Mutations in a nanobody designed against a ribonuclease P protein

Target, the ribonuclease P protein component from Phycisphaerae: MLFSRKARLTSKDDFARMFSEGTRKKSGPLLVYRRENELDRARLGLSVPKRVGNAVVRNLIKRRCREAFRALQHDLPGLDIMVTVRFHSPLPMESYKKLIVDGISK

Starting nanobody: QVQLQESGGGLVQAGGSLRLSCVASGRTSEADHMVWFRQAPGKERKFVAAIFDRYRVFAESVKGRFTISRDNAKNTVHLQMNSLKPEDTAVYYCHSVDVDHGREYWGKGTQVTVSS

In silico complex, binder last:
Amino acid sequence: MLFSRKARLTSKDDFARMFSEGTRKKSGPLLVYRRENELDRARLGLSVPKRVGNAVVRNLIKRRCREAFRALQHDLPGLDIMVTVRFHSPLPMESYKKLIVDGISK
Amino acid sequence: QVQLQESGGGLVQAGGSLRLSCVASGRTSEADHMVWFRQAPGKERKFVAAIFDRYRVFAESVKGRFTISRDNAKNTVHLQMNSLKPEDTAVYYCHSVDVDHGREYWGKGTQVTVSS
Repeated sequence: MLFSRKARLTSKDDFARMFSEGTRKKSGPLLVYRRENELDRARLGLSVPKRVGNAVVRNLIKRRCREAFRALQHDLPGLDIMVTVRFHSPLPMESYKKLIVDGISK
Repeated sequence: QVQLQESGGGLVQAGGSLRLSCVASGRTSEADHMVWFRQAPGKERKFVAAIFDRYRVFAESVKGRFTISRDNAKNTVHLQMNSLKPEDTAVYYCHSVDVDHGREYWGKGTQVTVSS
């Protein structure tokens, strides 16, 4: 599956809207921000800080979170989702999928 | 636990500048979300600016006039407010999200008053 440019949340303006209008929820090692967008698709932004691990570990977590999002995105409404990752041992993709679903739930 | 203390508020003429500081009594890092909000009397708190990861983001109403910076060695975040307008009058709150523990903290606020 392809994580297309249209599915990425990277704009400063979109992050500003997230902080202005969005909500956040802790979900295991994730801190998940969500905001309804005006699109007909979900978008994902990731922040995996250096303290989480070396580049290999951080890239593994990023890849698994993106795979989890790709598995979800066709079932999601128009949501902008920002995931910030806390220190943890990397989890299977299916675990991140469940954690993201929990993090965006009300 | 993180405790936040804002400073640098005051009375200023329109067109003037103020520099707010938020000192955290705990560790801060590039991963922590440090956010400024403001609240005018009788209004909801509104987002002003945030610094997190590599990003510095601003509400549209302050873009180009305000800047934000962080000094991790001093656990301090600064909000530089230039070209101030009466509509910027509010109590300014520092807000921290401790990403490692999933907790949020608020400062007590500092008053900014911009006169015509």

All structures and outcomes described here were computed, and none was measured. Numbering is sequential along each chain, not by an antibody scheme.

The site spanned the target's helical Phe15 and Phe19, strand residues including Arg24, Tyr33, Met82 and Thr84, and the basic Arg51 and Arg86. The nanobody engaged it through all three CDRs and part of its framework. Each variant was built on and compared with the baseline, the best design up to that point.

1. G102F changed a CDR3 glycine that only grazed the target's Lys26 and Arg86. With this mutation, the predicted verdict for binding was improvement, and the variant became the baseline. Phe102 packed against target Lys26, Pro29, Leu30, Leu31 and Arg86, although binder His33 lost its hydrogen bond to target Thr84. The ring probably buried nonpolar surface that glycine could not reach.

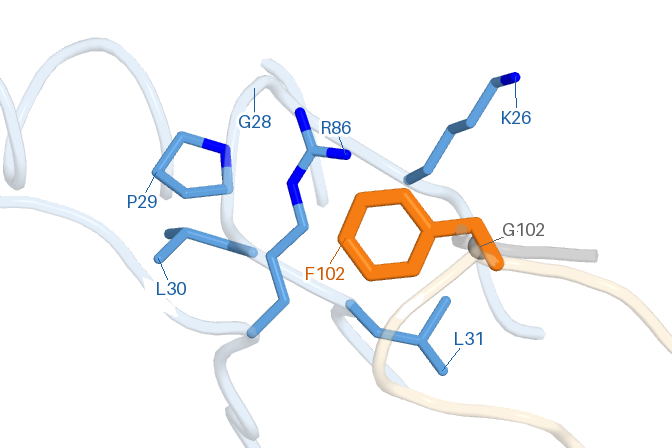
G102F beside target Lys26, Pro29, Leu31 and Arg86, with the old side chain gray, the new one orange and target residues blue. The close-ups each come from a single predicted structure, whose polar contacts are dashed; the text counts only contacts that most of the models share.

2. F58W enlarged a CDR2 residue that lay just within reach of target Ala16. In the predictions, the mutation appeared neutral for binding, and it was not retained. Trp58 was equally peripheral, so its larger ring presumably found little to cover.

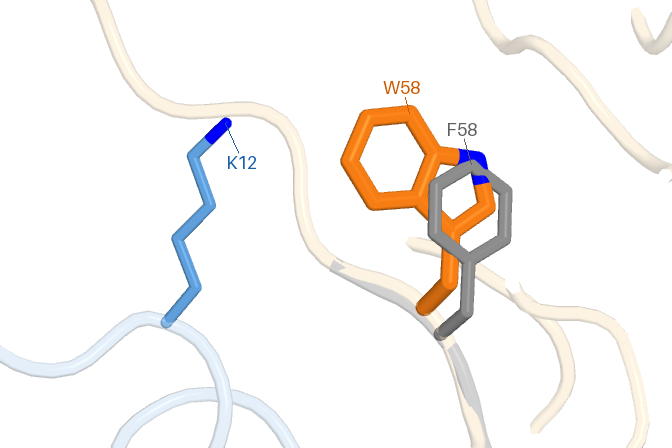
F58W with target Lys12.

3. V99L and E104W were combined in CDR3, where Val99 had rested on target Thr84 and Glu104 had formed a salt bridge with target Arg24. The modelled variant looked like a better binder than the baseline and replaced it. Leu99 lightly touched target Leu31, Arg51, Thr84 and Arg86, while Trp104 lay against Arg24 and Leu31. Added nonpolar contact may have outweighed the lost salt bridge, but neither mutation could be credited individually.

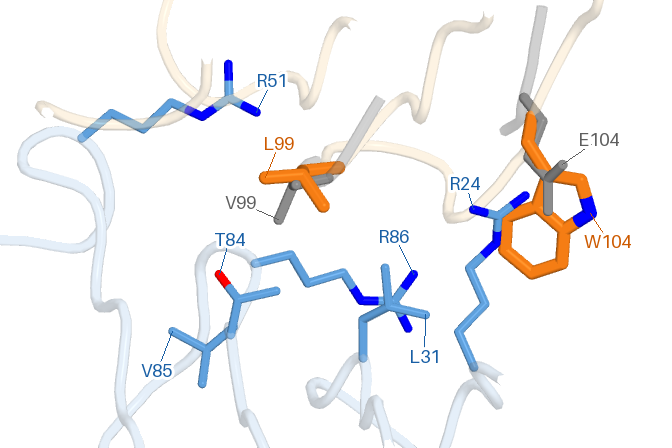
V99L and E104W with target Arg24, Leu31, Arg51, Thr84 and Arg86.

4. L99A shortened the leucine that brushed target Leu31, Arg51, Thr84 and Arg86. It left the nanobody a much weaker predicted binder and was discarded. Ala99 grazed target Thr84, Val85 and Arg86. Hydrogen bonds from binder Ser29 and Asp53 to target Arg51 and Ser47 disappeared, as did packing of binder Trp104 on Leu31. Despite its light contacts, the leucine may have helped seat the binder.

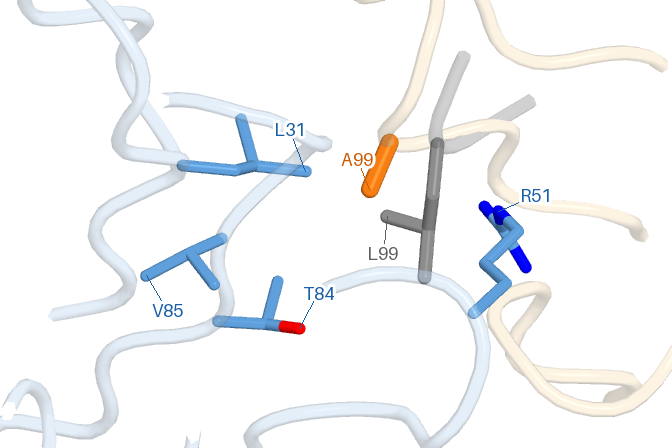
L99A with target Leu31, Arg51, Thr84 and Val85.

5. H101T replaced a CDR3 histidine that had no persistent target contact. In terms of predicted binding, this was a step backward, and His101 stayed. Thr101 made no lasting contact either, and packing elsewhere increased, so the contacts did not explain the decline.

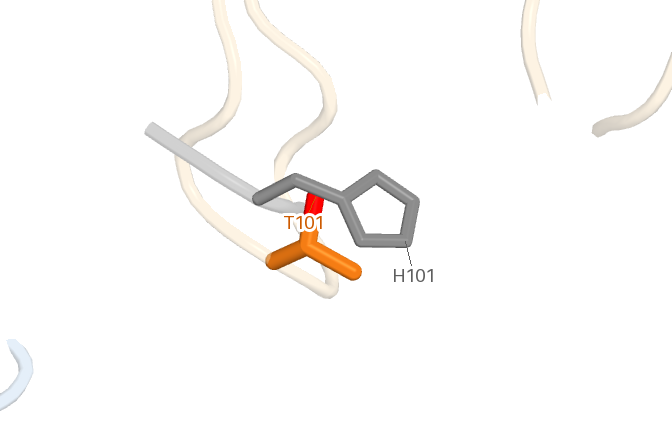
H101T, with no target residue near enough to be drawn.

6. F52Y was paired with V97I. In CDR2, Phe52 had packed on target Phe15 and Phe19; in CDR3, Val97 had skimmed target Arg24, Leu31 and Tyr33. The computed verdict for binding was severe impairment, and neither mutation was kept. Ile97 packed on Arg24, but Tyr52 retained only Phe19, and binder Asp53, Tyr55 and Val57 each lost a contact. CDR2 seemed to have been unsettled, though by which mutation was unclear.

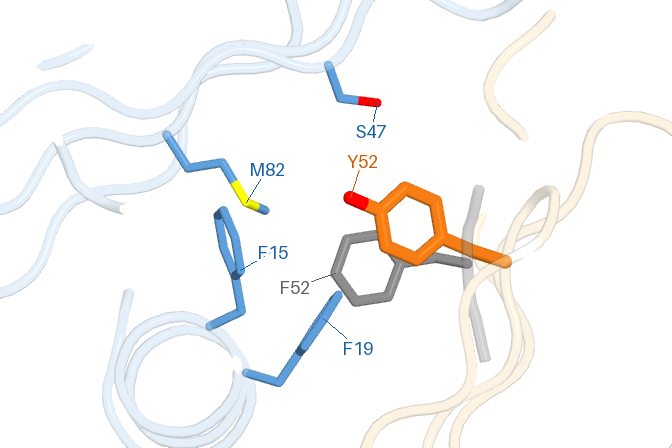
F52Y with target Phe15, Phe19, Ser47 and Met82.

7. R56Q, F58L and F102Y were introduced together. Arg56 and Phe58 had grazed target Lys12 and Ala16, respectively, while Phe102 had covered target Lys26, Pro29, Leu30, Leu31 and Arg86. The set appeared to compromise predicted binding and was dropped. Gln56 and Leu58 remained marginal. Tyr102 hydrogen-bonded to the backbone of target Gly28 but kept its packing only on Lys26 and Arg86, a possible cost that could not be separated from the other changes.

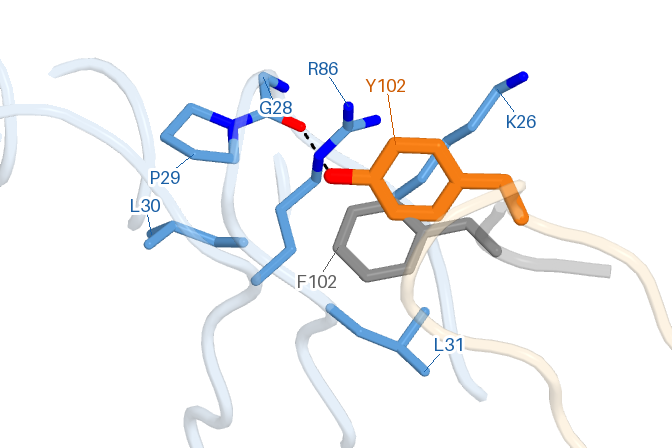
F102Y with target Lys26, Gly28, Pro29, Leu31 and Arg86.

8. F52Y alone added a hydroxyl to the ring that contacted target Phe15 and Phe19. The modelled variant looked like a far worse binder than the baseline, which stood. Tyr52 held only Phe15, and binder Ser29, Ala31 and Val57 lost contacts with target Arg51, Pro49 and Lys12, respectively. In this background, accommodating a polar group beside the hydrophobic patch may have shifted the binder.

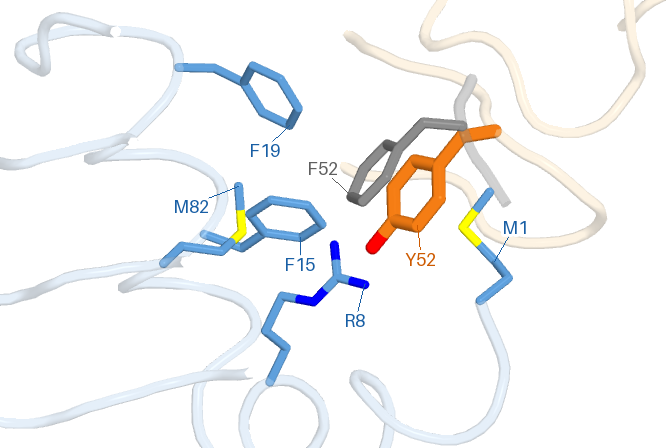
F52Y with target Phe15, Phe19 and Met82.

9. F102Y alone modified the ring seated among target Lys26, Pro29, Leu30, Leu31 and Arg86. It left a much weaker predicted binder and was not adopted. Tyr102 preserved all that packing and added hydrogen bonds to the target backbone at Gly28, Pro29 and Leu30, so the contacts offered no explanation. Those bonds may not have repaid the cost of removing water from the hydroxyl.

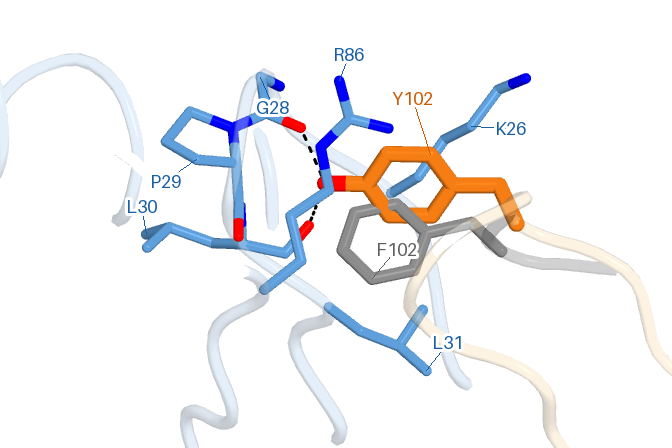
F102Y with target Lys26, Gly28, Pro29, Leu30, Leu31 and Arg86.

10. F52Y was combined with Y55M. Both original rings had packed on target Phe15, and Phe52 also on Phe19. For predicted binding, the pair was a large step backward and was set aside. Met55 maintained the Phe15 contact, whereas Tyr52 lay on target Phe19, Ser47 and Met82, and binder Asp53 lost its hydrogen bond to Ser47. Methionine evidently did not rescue the tyrosine here.

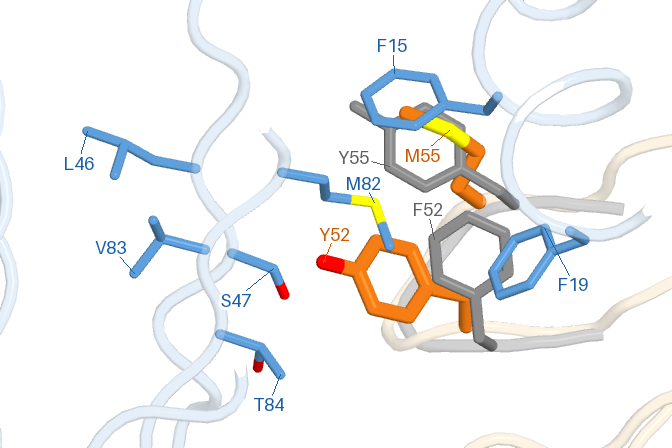
F52Y and Y55M with target Phe15, Phe19, Ser47 and Met82.

11. V35F enlarged a CDR1 residue that rested on target Phe19. The predicted verdict for binding was improvement, making this the baseline. Phe35 also packed on Phe19, while binder Val57 exchanged target Lys12 and Phe19 for Phe15. The aromatic ring probably filled the space beside Phe19 more completely than valine had.

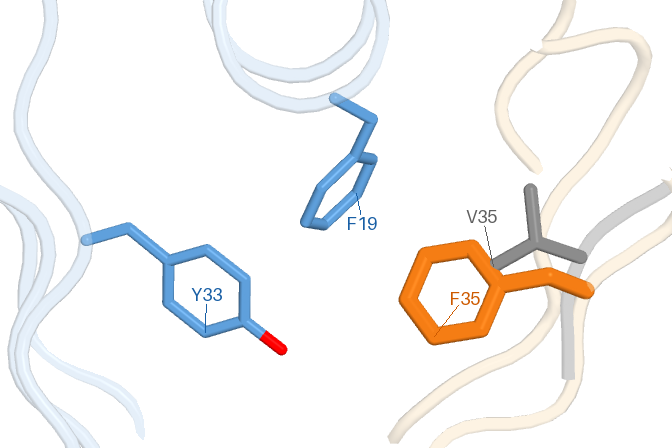
V35F with target Phe19 and Tyr33.

12. F52Y and Y55M were joined by W104E. Phe52 had contacted target Phe15 and Phe19, Tyr55 had contacted Phe15, and Trp104 had lain on target Arg24 and Leu31. Together they appeared to boost predicted binding, and all were carried forward. Tyr52 packed on target Phe19 and Met82, Met55 covered Phe15, and Glu104 restored the Arg24 salt bridge. Binder Phe35, Val57 and Val97 gained packing on target Tyr33, Phe19 and Arg24, respectively. The contrast with variant 10 could have reflected Phe35, Glu104 or both.

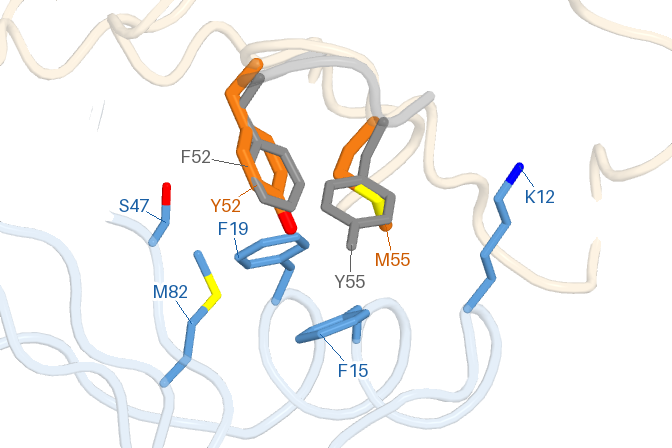
F52Y and Y55M with target Phe15, Phe19, Ser47 and Met82.

13. Y52R substituted a cationic side chain for the ring on target Phe19 and Met82. In the model, this looked like a far worse binder than the baseline, so Tyr52 remained. Arg52 hydrogen-bonded to target Ser47 but gave up the ring's packing, and binder Phe35, Asp53 and Val97 each lost a contact. A charge was probably ill suited to this nonpolar surface.

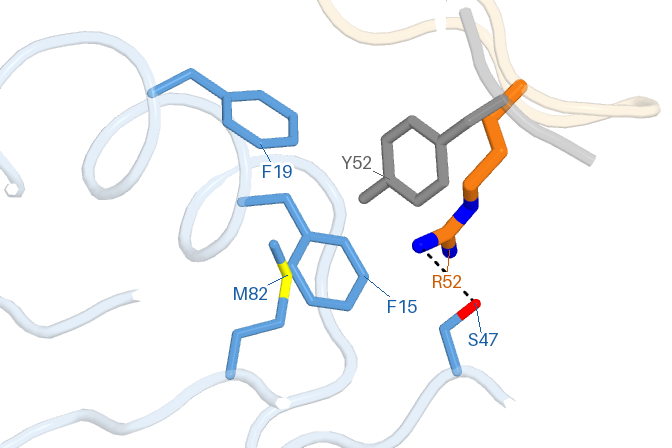
Y52R with target Phe15, Phe19, Ser47 and Met82.

14. F35V was paired with R56N. Phe35 had packed on target Phe19 and Tyr33, and Arg56 had only brushed target Lys12. The pair left a much weaker predicted binder and was rejected. Val35 scarcely reached Phe19, while Asn56 stayed peripheral. Given variant 11, loss of the ring was the likelier cause, although R56N was not tested alone.

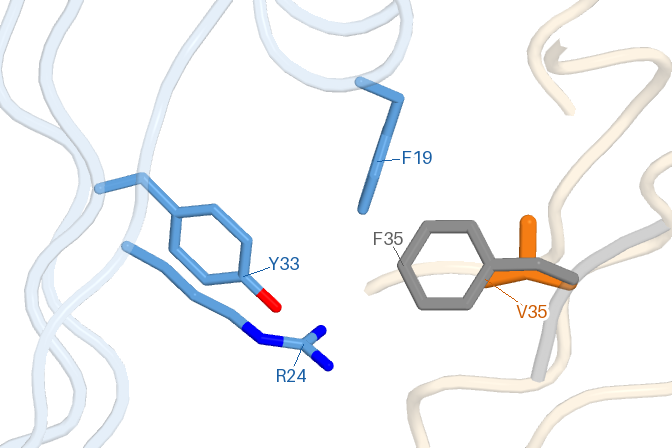
F35V with target Phe19, Arg24 and Tyr33.

15. S29V, E30D and H33S altered CDR1. Ser29 had hydrogen-bonded to target Arg51, Glu30 had lacked a stable contact, and His33 had hydrogen-bonded to target Tyr33 while packing on it and Thr84. For predicted binding, this was neither a gain nor a loss, and the baseline was unchanged. None of the new residues held a lasting contact. New interactions, including binder Ala31 packing on Arg51 and binder Tyr52 hydrogen-bonding to Thr84, may have compensated.

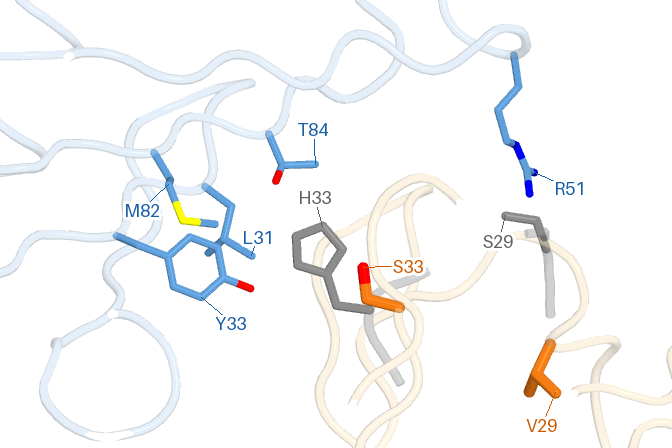
H33S and S29V with target Tyr33, Arg51 and Thr84.

16. R56K, V97G and L99D were made together. Arg56 had grazed target Lys12, while Val97 and Leu99 had packed on target Arg24 and Thr84, respectively. The computed verdict for binding was severe impairment, and none was retained. Lys56 and Gly97 hardly touched the target, and Asp99 made a backbone hydrogen bond to target Arg86. Binder Asp98 gained a salt bridge with target Arg51, but CDR1 lost contacts through Ser29, Ala31 and His33. Removing nonpolar bulk from CDR3 was a plausible cause, consistent with variant 4.

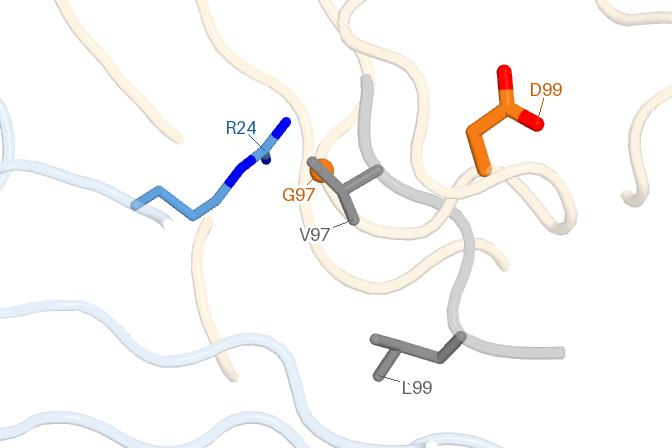
L99D and V97G near target Arg24, with the old binder laid onto the new pose.

The best design was variant 12, which differed from the start by V35F, F52Y, Y55M, V99L and G102F. It was predicted to bind far better than the starting nanobody, with a confidently modelled interface.

Final sequence: QVQLQESGGGLVQAGGSLRLSCVASGRTSEADHMFWFRQAPGKERKFVAAIYDRMRVFAESVKGRFTISRDNAKNTVHLQMNSLKPEDTAVYYCHSVDLDHFREYWGKGTQVTVSS

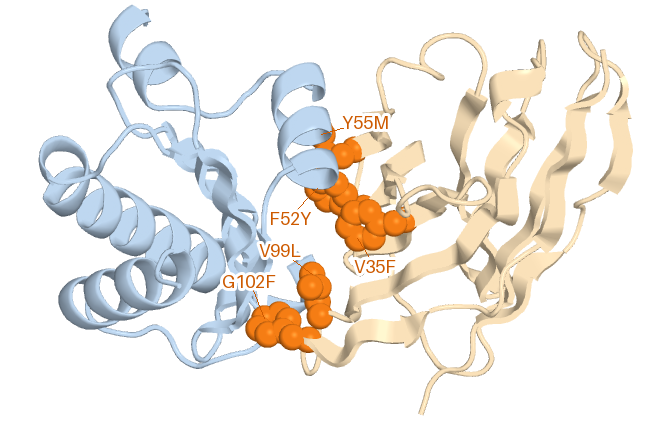
The final complex, with the target pale blue, the binder pale orange and side chains that differ from the start as orange spheres.

Overall, the predictions favored nonpolar coverage of two target regions. Around Phe15 and Phe19, they favored phenylalanine at binder position 35 and an aromatic ring at 52, accompanied by Phe47, Met55 and Val57. Tyrosine at 52 succeeded only alongside Phe35, Met55 and Glu104. Along the target's Lys26 to Leu31 segment and Thr84, they favored phenylalanine at binder position 102 and leucine at 99. Binder Asp100 and Glu104 complemented target Arg51 and Arg24, although tryptophan at 104 also featured in an improved variant. The predictions disfavored arginine at 52, tyrosine at 102, threonine at 101 and alanine at 99, as well as the combination that put glycine at 97 and aspartate at 99. Additional hydrogen bonds were not by themselves a sign of better predicted binding.